# Side-chain replacements in a nanobody against a peptidase C39 domain-containing protein

The target was a peptidase C39 domain-containing protein from Ruminococcus gnavus.

Target sequence, possibly a single domain of the protein: MFQKKVHYVSQLGSMDCGIACLTMILNYYGCKSDIVDIGAEIQIGRDGMTLAQMKKIAEKHGFKFAAYQYNHEEKNLIEYLPAILCNDSHYVVVDKTKKKGKYILFDPANGRRVVDFLELRNGYKDISCVRYSK

Starting nanobody, numbered sequentially rather than by an antibody scheme: QVQLQESGGGSVQAGGSLKLSCAASGRTISEYDIGWFRQAPGQDREFVATISWLGTTNYADSVKGRFTISRDNAKNTGYLQMNSLKPEDTAVYYCAAKYIDFETDKPDPTYWGQGTQVTVSS

All structures and outcomes here were computational predictions, and none was checked by experiment.

Round 1. Carrying p.Phe102Tyr, the nanobody was predicted to be a far weaker binder than the starting design. Phe102, in CDR3, had packed against target Lys5, Lys96, Thr97 and Lys98, whereas the tyrosine variant could not be placed reliably. The only addition was a hydroxyl, so the site may have lacked room or a polar partner for it.

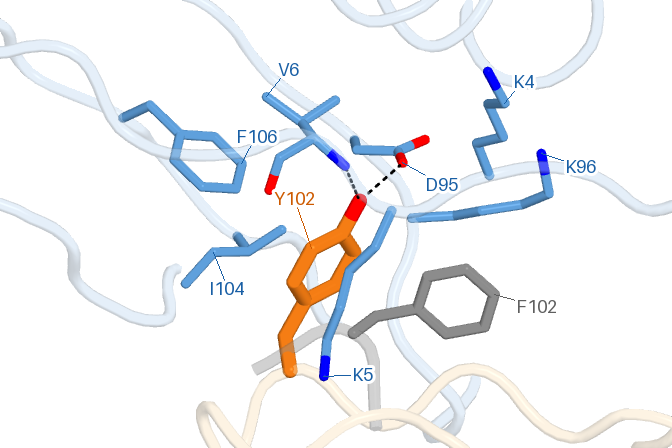
The p.Phe102Tyr replacement, with the old side chain gray, the new one orange, and target residues including Lys5, Lys96 and Ile104 blue. Here and below, any dashes link polar atoms that lie close in one sampled model; only those that persist from model to model count as bonds in the text.

Round 2. When the binder took on p.Thr104Ser in CDR3, its predicted engagement with the target was enhanced. Both residues hydrogen-bonded to target Lys5 through their backbone, so the contacts did not explain the gain. Removing the branching methyl group may have let the loop settle more easily. This variant became the running best.

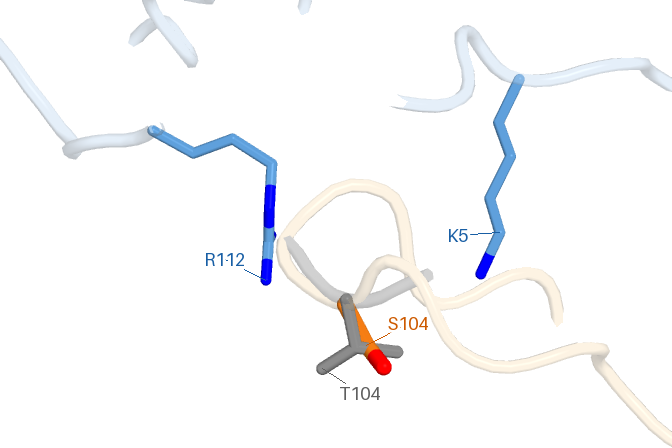
Binder p.Thr104Ser beside target Lys5 and Arg112.

Round 3. With p.Gly35Ala applied to CDR1, computed binding stayed about flat. Glycine had only grazed target Phe2, and the new methyl group packed against it. However, binder Thr50 lost its hydrogen bond to the target Met1 backbone and its packing with Met1 and Phe2. Gain and loss may have cancelled, and the replacement was not kept in this round.

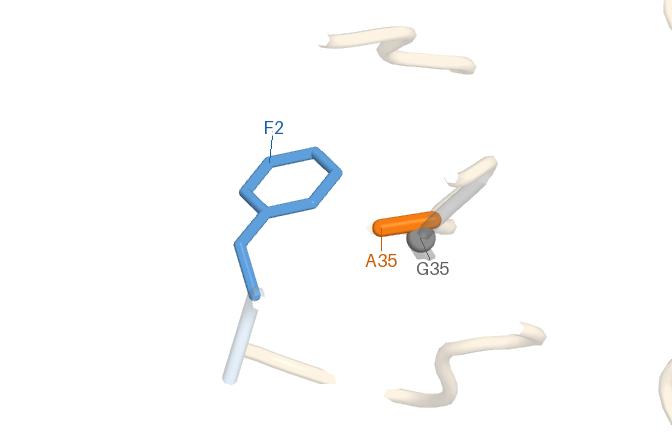
Binder p.Gly35Ala next to target Phe2.

Round 4. Carrying p.Glu31Arg in CDR1, the design was predicted to bind much like the running best, which stayed in place. Either residue hydrogen-bonded to target Lys98 through its own backbone, which probably explained why reversing the charge mattered so little. Binder Asp108 gained packing against target Lys5, without evident benefit.

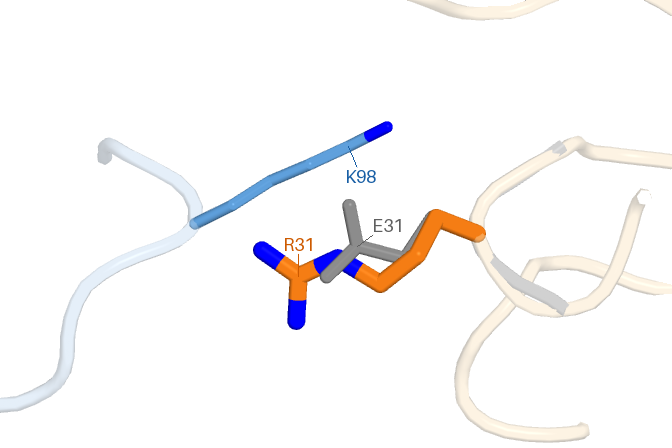
Binder p.Glu31Arg with target Lys98.

Round 5. When the binder took on p.Glu31Asp, its modelled engagement was preserved. The shorter acid retained the same main-chain hydrogen bond to target Lys98, again suggesting that the side chain here contributed little. Glu31 stayed.

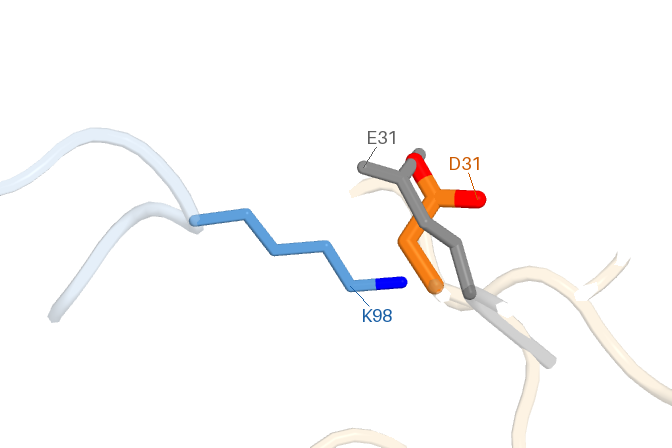
Binder p.Glu31Asp with target Lys98.

Round 6. With p.Ile100Trp and p.Phe102Leu applied together in CDR3, predicted binding fell sharply. Ile100 had rested against target Gln3 and Lys5, its backbone bonding to target Lys98, while Phe102 had covered target Lys5 and the Lys96 to Lys98 stretch. The variant gave no dependable model of the complex and was dropped. Either the bulky indole or the loss of the flat phenyl ring could have been responsible.

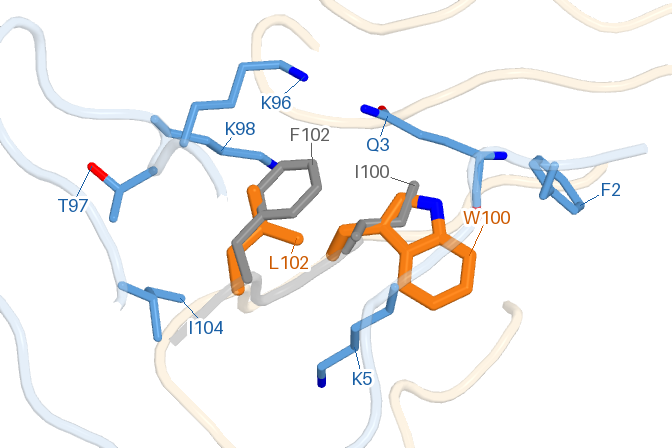
Binder p.Ile100Trp and p.Phe102Leu among target residues including Gln3, Lys5, Lys96 and Lys98.

Round 7. Carrying p.Gly35Ala in CDR1 and p.Leu54Glu in CDR2, the nanobody was predicted to be a stronger binder than the running best. Leu54 had made no lasting contact, but Glu54 formed a salt bridge with target Lys96. Ala35 again met target Phe2, while binder Thr50 lost its Phe2 contact and its hydrogen bond to the target Met1 backbone. Since the alanine alone had been neutral in round 3, the new charge pair was the likelier source of the gain. Both replacements were carried forward.

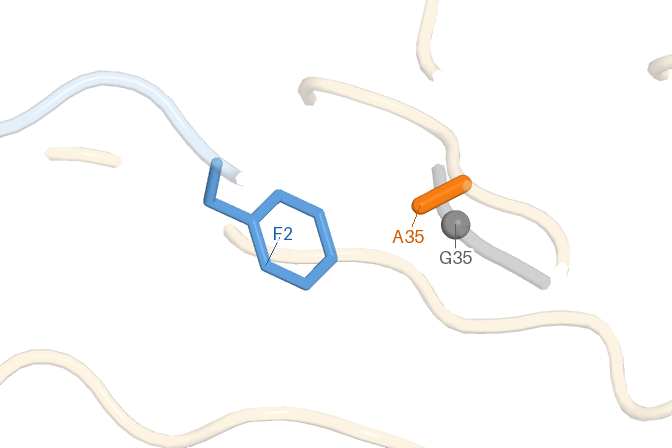
The binder's p.Gly35Ala site and target Phe2.

Round 8. When the binder took on p.Lys106Glu in CDR3, its expected engagement was essentially unchanged. Lysine and glutamate both used their backbone to hydrogen-bond to target Lys5, and the new carboxylate found no partner. Extra negative charge apparently did not suffice on its own, even against this lysine-rich surface. Lys106 was retained.

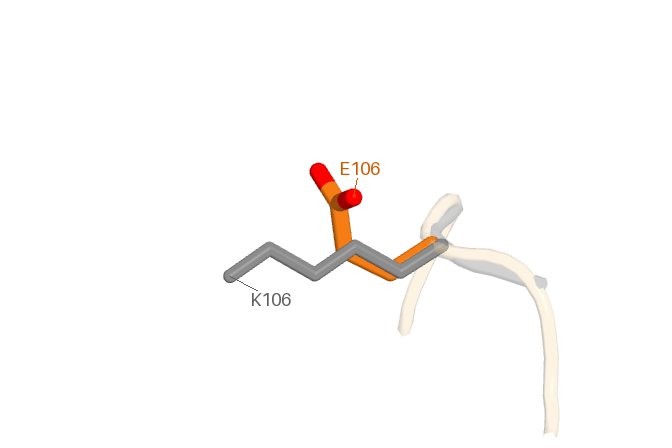
Binder p.Lys106Glu, with no target residue near enough to be drawn.

Round 9. With p.Trp53Asp applied to CDR2, predicted binding went up. Tryptophan had simply leaned on target Lys98, whereas aspartate formed a salt bridge with it and a hydrogen bond with target Gln3. Binder Asp33 also gained a hydrogen bond to the Gln3 backbone. These polar pairings seemed to outweigh the loss of backbone hydrogen bonds from binder Ile100 to target Lys98 and from binder Asp105 to target His7. The variant became the running best.

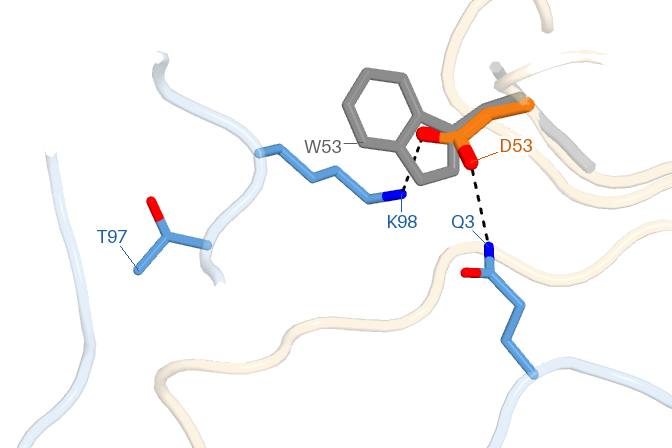
Binder p.Trp53Asp with target Gln3, Thr97 and Lys98.

Round 10. Carrying p.Phe102Asn, the design was predicted to be a weaker binder than the running best. Asparagine made a hydrogen bond to the backbone of target Lys96 but gave up the ring's packing across target Lys5, Lys96, Thr97 and Lys98. Lysines offer long hydrocarbon stems as well as charges, and a small amide probably covered them poorly. Phe102 stayed.

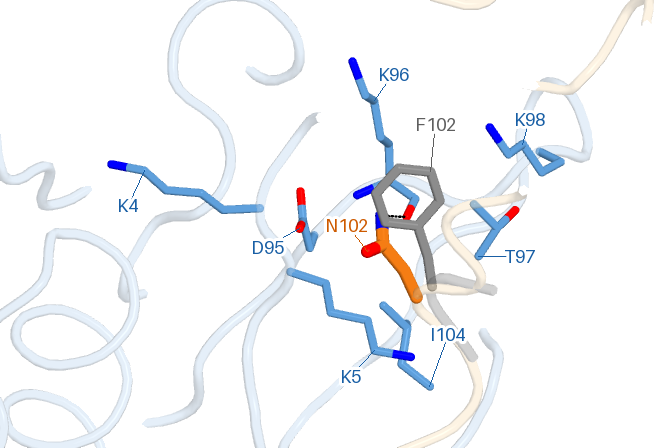
Binder p.Phe102Asn amid target residues including Lys5, Lys96, Thr97 and Lys98.

Round 11. When the binder took on p.Ala35Phe, its modelled engagement was severely impaired. Ala35 had sat against target Phe2, and with phenylalanine no convincing bound arrangement emerged. A space that accepted glycine or alanine was presumably too tight for a second ring, and Ala35 was kept.

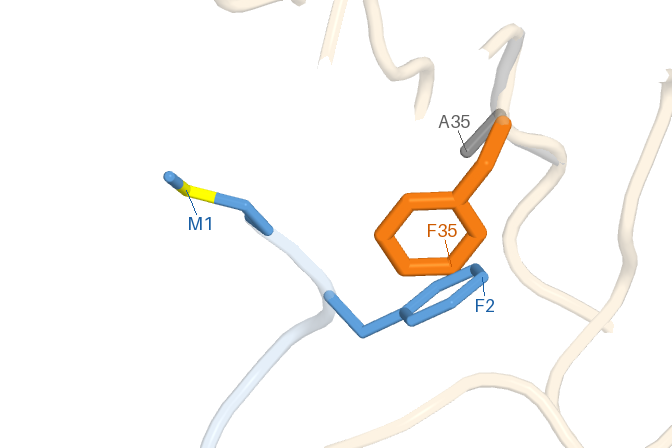
Binder p.Ala35Phe laid onto the earlier design's pose, with target Met1 and Phe2.

Round 12. With p.Ala97Leu and p.Glu103His applied to CDR3, computed binding dropped steeply. Binder Ala97 had lain at the edge of target Phe2, while Glu103 had packed against target Thr97 and Val114 and bonded through its backbone to target Arg112. The variant's position on the target was uncertain, so crowding by leucine could not be separated from a poor fit of histidine. Neither was kept.

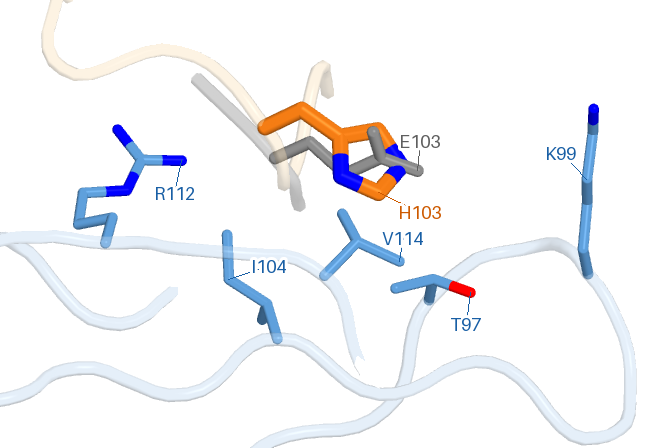
Binder p.Glu103His near target residues including Thr97, Arg112 and Val114.

Round 13. Carrying p.Thr110Trp in CDR3, the nanobody was predicted to bind far more weakly than the running best. Tryptophan still contacted target Phe2, as threonine had. Binder Asp33, however, lost its packing against target Phe2 and Gln3 and its hydrogen bond to the Gln3 backbone. The large indole may have nudged the target's N-terminal segment away from CDR1. Thr110 stayed.

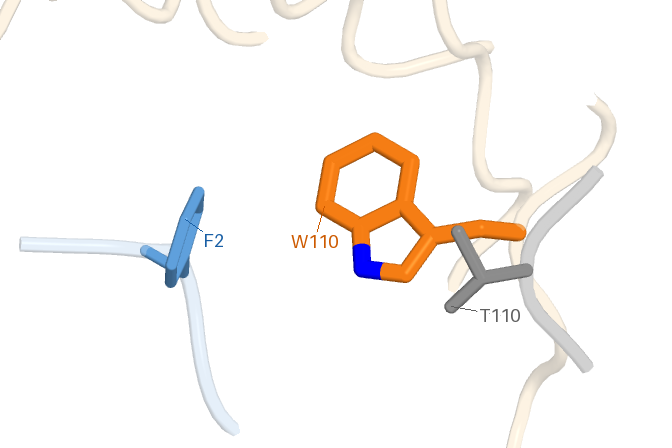
Binder p.Thr110Trp beside target Phe2.

Round 14. When the binder took on p.Tyr99Asp and p.Phe102Tyr in CDR3, its predicted engagement was greatly impaired. Tyr99 and Phe102 had both packed against target Lys98, and the variant had no trustworthy bound position. Tyrosine at 102 had been very damaging alone in round 1 and might have sufficed here, leaving the effect of Asp99 unknown. The pair was discarded.

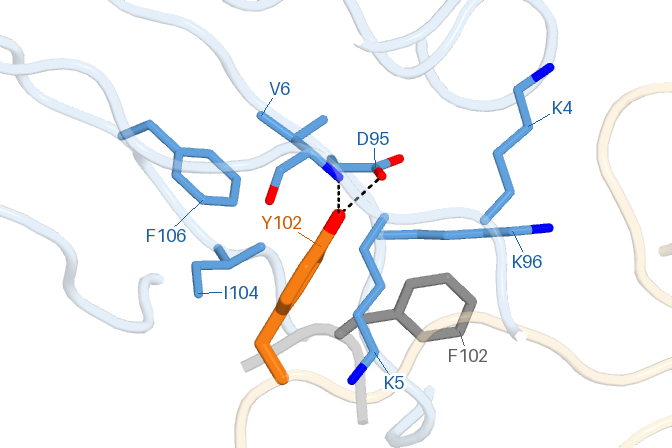
Binder p.Phe102Tyr with target residues including Lys5, Lys96, Ile104 and Phe106.

Round 15. With p.Ala96Ile and p.Asp105Leu applied to CDR3, modelled binding went far down. Isoleucine turned a marginal contact with target Phe2 into packing. Leu105 still lay against target Arg112 but lacked aspartate's salt bridge to it and its hydrogen bond to the target Tyr8 backbone. Binder Lys106 also lost its backbone bond to target Lys5, and binder Thr110 its contact with Phe2. Lost polar pairing, crowding around Phe2, or both could have done the damage, and neither replacement went forward.

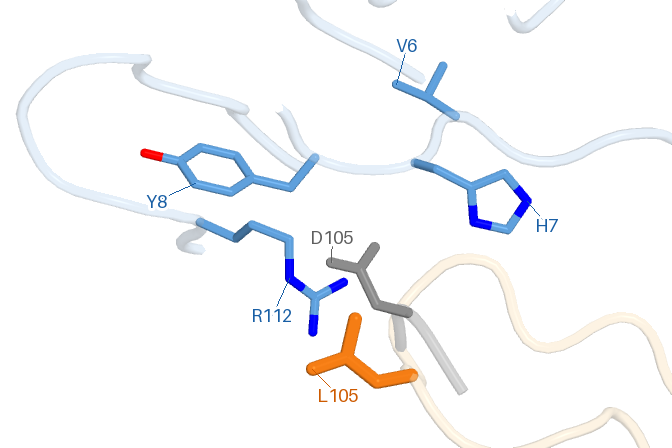
Binder p.Asp105Leu with target Val6, His7, Tyr8 and Arg112.

Round 16. Carrying p.Glu54Pro in CDR2 and p.Asp108Glu in CDR3, the design was predicted to be a much weaker binder than the running best. Glu54 had formed a salt bridge with target Lys96, and Asp108 with target Lys5. The variant could not be positioned with confidence and was set aside. Proline removed a charge and restricted the backbone, while glutamate lengthened the other acid's reach, but their effects could not be disentangled.

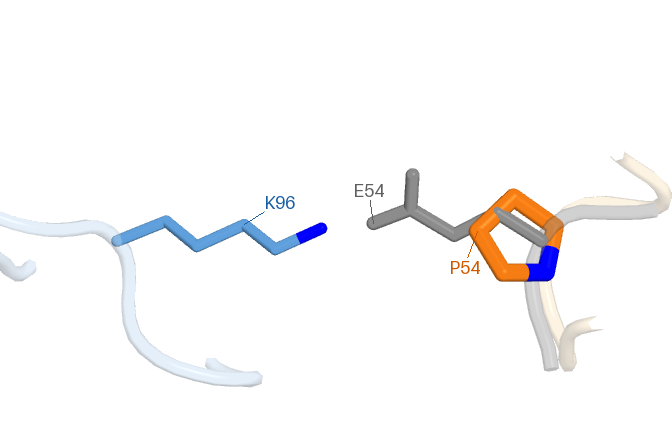
Binder p.Glu54Pro laid onto the earlier design's pose, with target Lys96.

Round 17. When the binder took on p.Glu103Arg, its expected engagement was impaired. Arginine kept the backbone bond to target Arg112 and the packing with target Val114, and exchanged target Thr97 for Ile104 as a neighbour. With so much retained, a plausible cost was the positive charge near target Arg112 and Lys99, the latter a salt-bridge partner of Glu103 in the starting design. Glu103 remained.

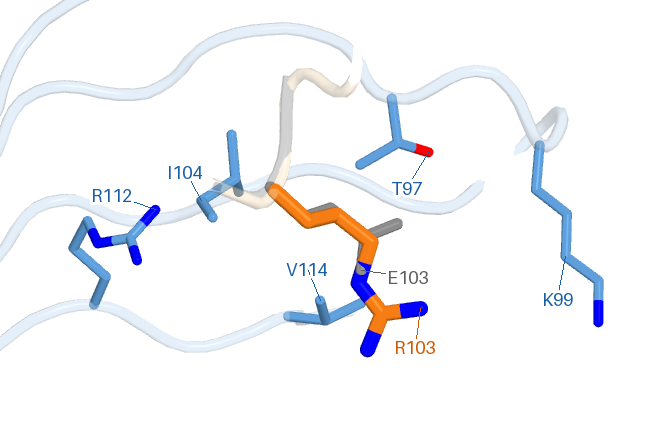
Binder p.Glu103Arg among target Thr97, Lys99, Ile104, Arg112 and Val114.

Round 18. With p.Lys98Pro applied to the binder's CDR3, predicted binding fell heavily. This lysine had packed against target Phe2, and the proline variant yielded no reliable complex. Proline removed both the long side chain and the backbone amide hydrogen, and may have distorted the base of the loop. It was not adopted.

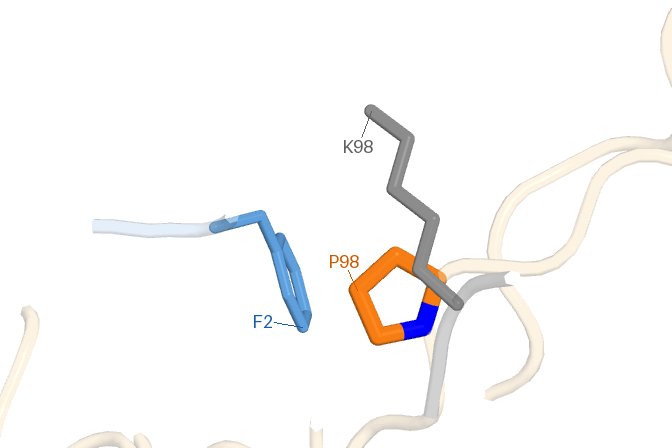
Binder p.Lys98Pro laid onto the earlier design's pose, with target Phe2.

The best design overall was the one from round 9, which carried p.Gly35Ala, p.Trp53Asp, p.Leu54Glu and p.Thr104Ser. It was predicted to bind far better than the starting nanobody, with a confidently modelled interface.

Final sequence: QVQLQESGGGSVQAGGSLKLSCAASGRTISEYDIAWFRQAPGQDREFVATISDEGTTNYADSVKGRFTISRDNAKNTGYLQMNSLKPEDTAVYYCAAKYIDFESDKPDPTYWGQGTQVTVSS

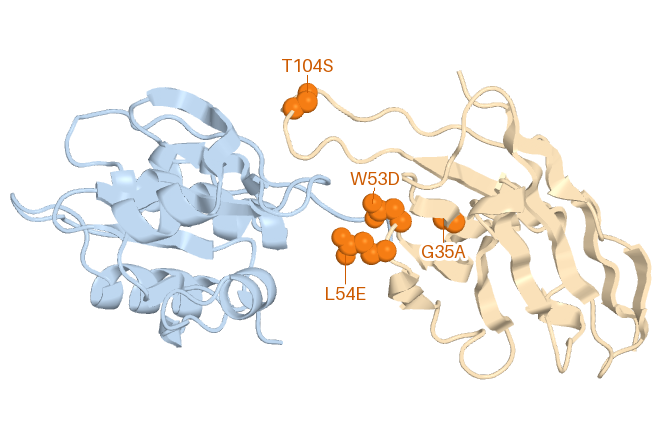
The whole final complex, with the target pale blue, the binder pale orange and the side chains that differ from the start as orange spheres.

Taken together, the predictions favored acids placed where they could pair with the target's basic residues. Binder Asp53 met target Lys98, Glu54 met Lys96, Asp105 met Arg112, and Asp108 met Lys5. The evidence was most direct for Asp53, since the other three positions changed only in pairs. Glutamate was also preferred to arginine at binder position 103. Charge mattered little at binder positions 31 and 106, which made contact through the backbone, although at 104, another backbone contact, serine did better than threonine.

For packing, the predictions favored phenylalanine at binder position 102, lying against target Lys5 and Lys96 to Lys98, with binder Tyr99 and Ile100 alongside. The target's N-terminal segment formed the other anchor: Met1 rested on binder Phe47 and Thr50, Phe2 sat among binder Asp33, Ala35, Lys98 and Thr110, and Gln3 hydrogen-bonded to binder Asp33 and Asp53. The binder changes to avoid, on these predictions, were large aromatics at 35 or 110, tyrosine or asparagine at 102, arginine at 103 and proline at 98.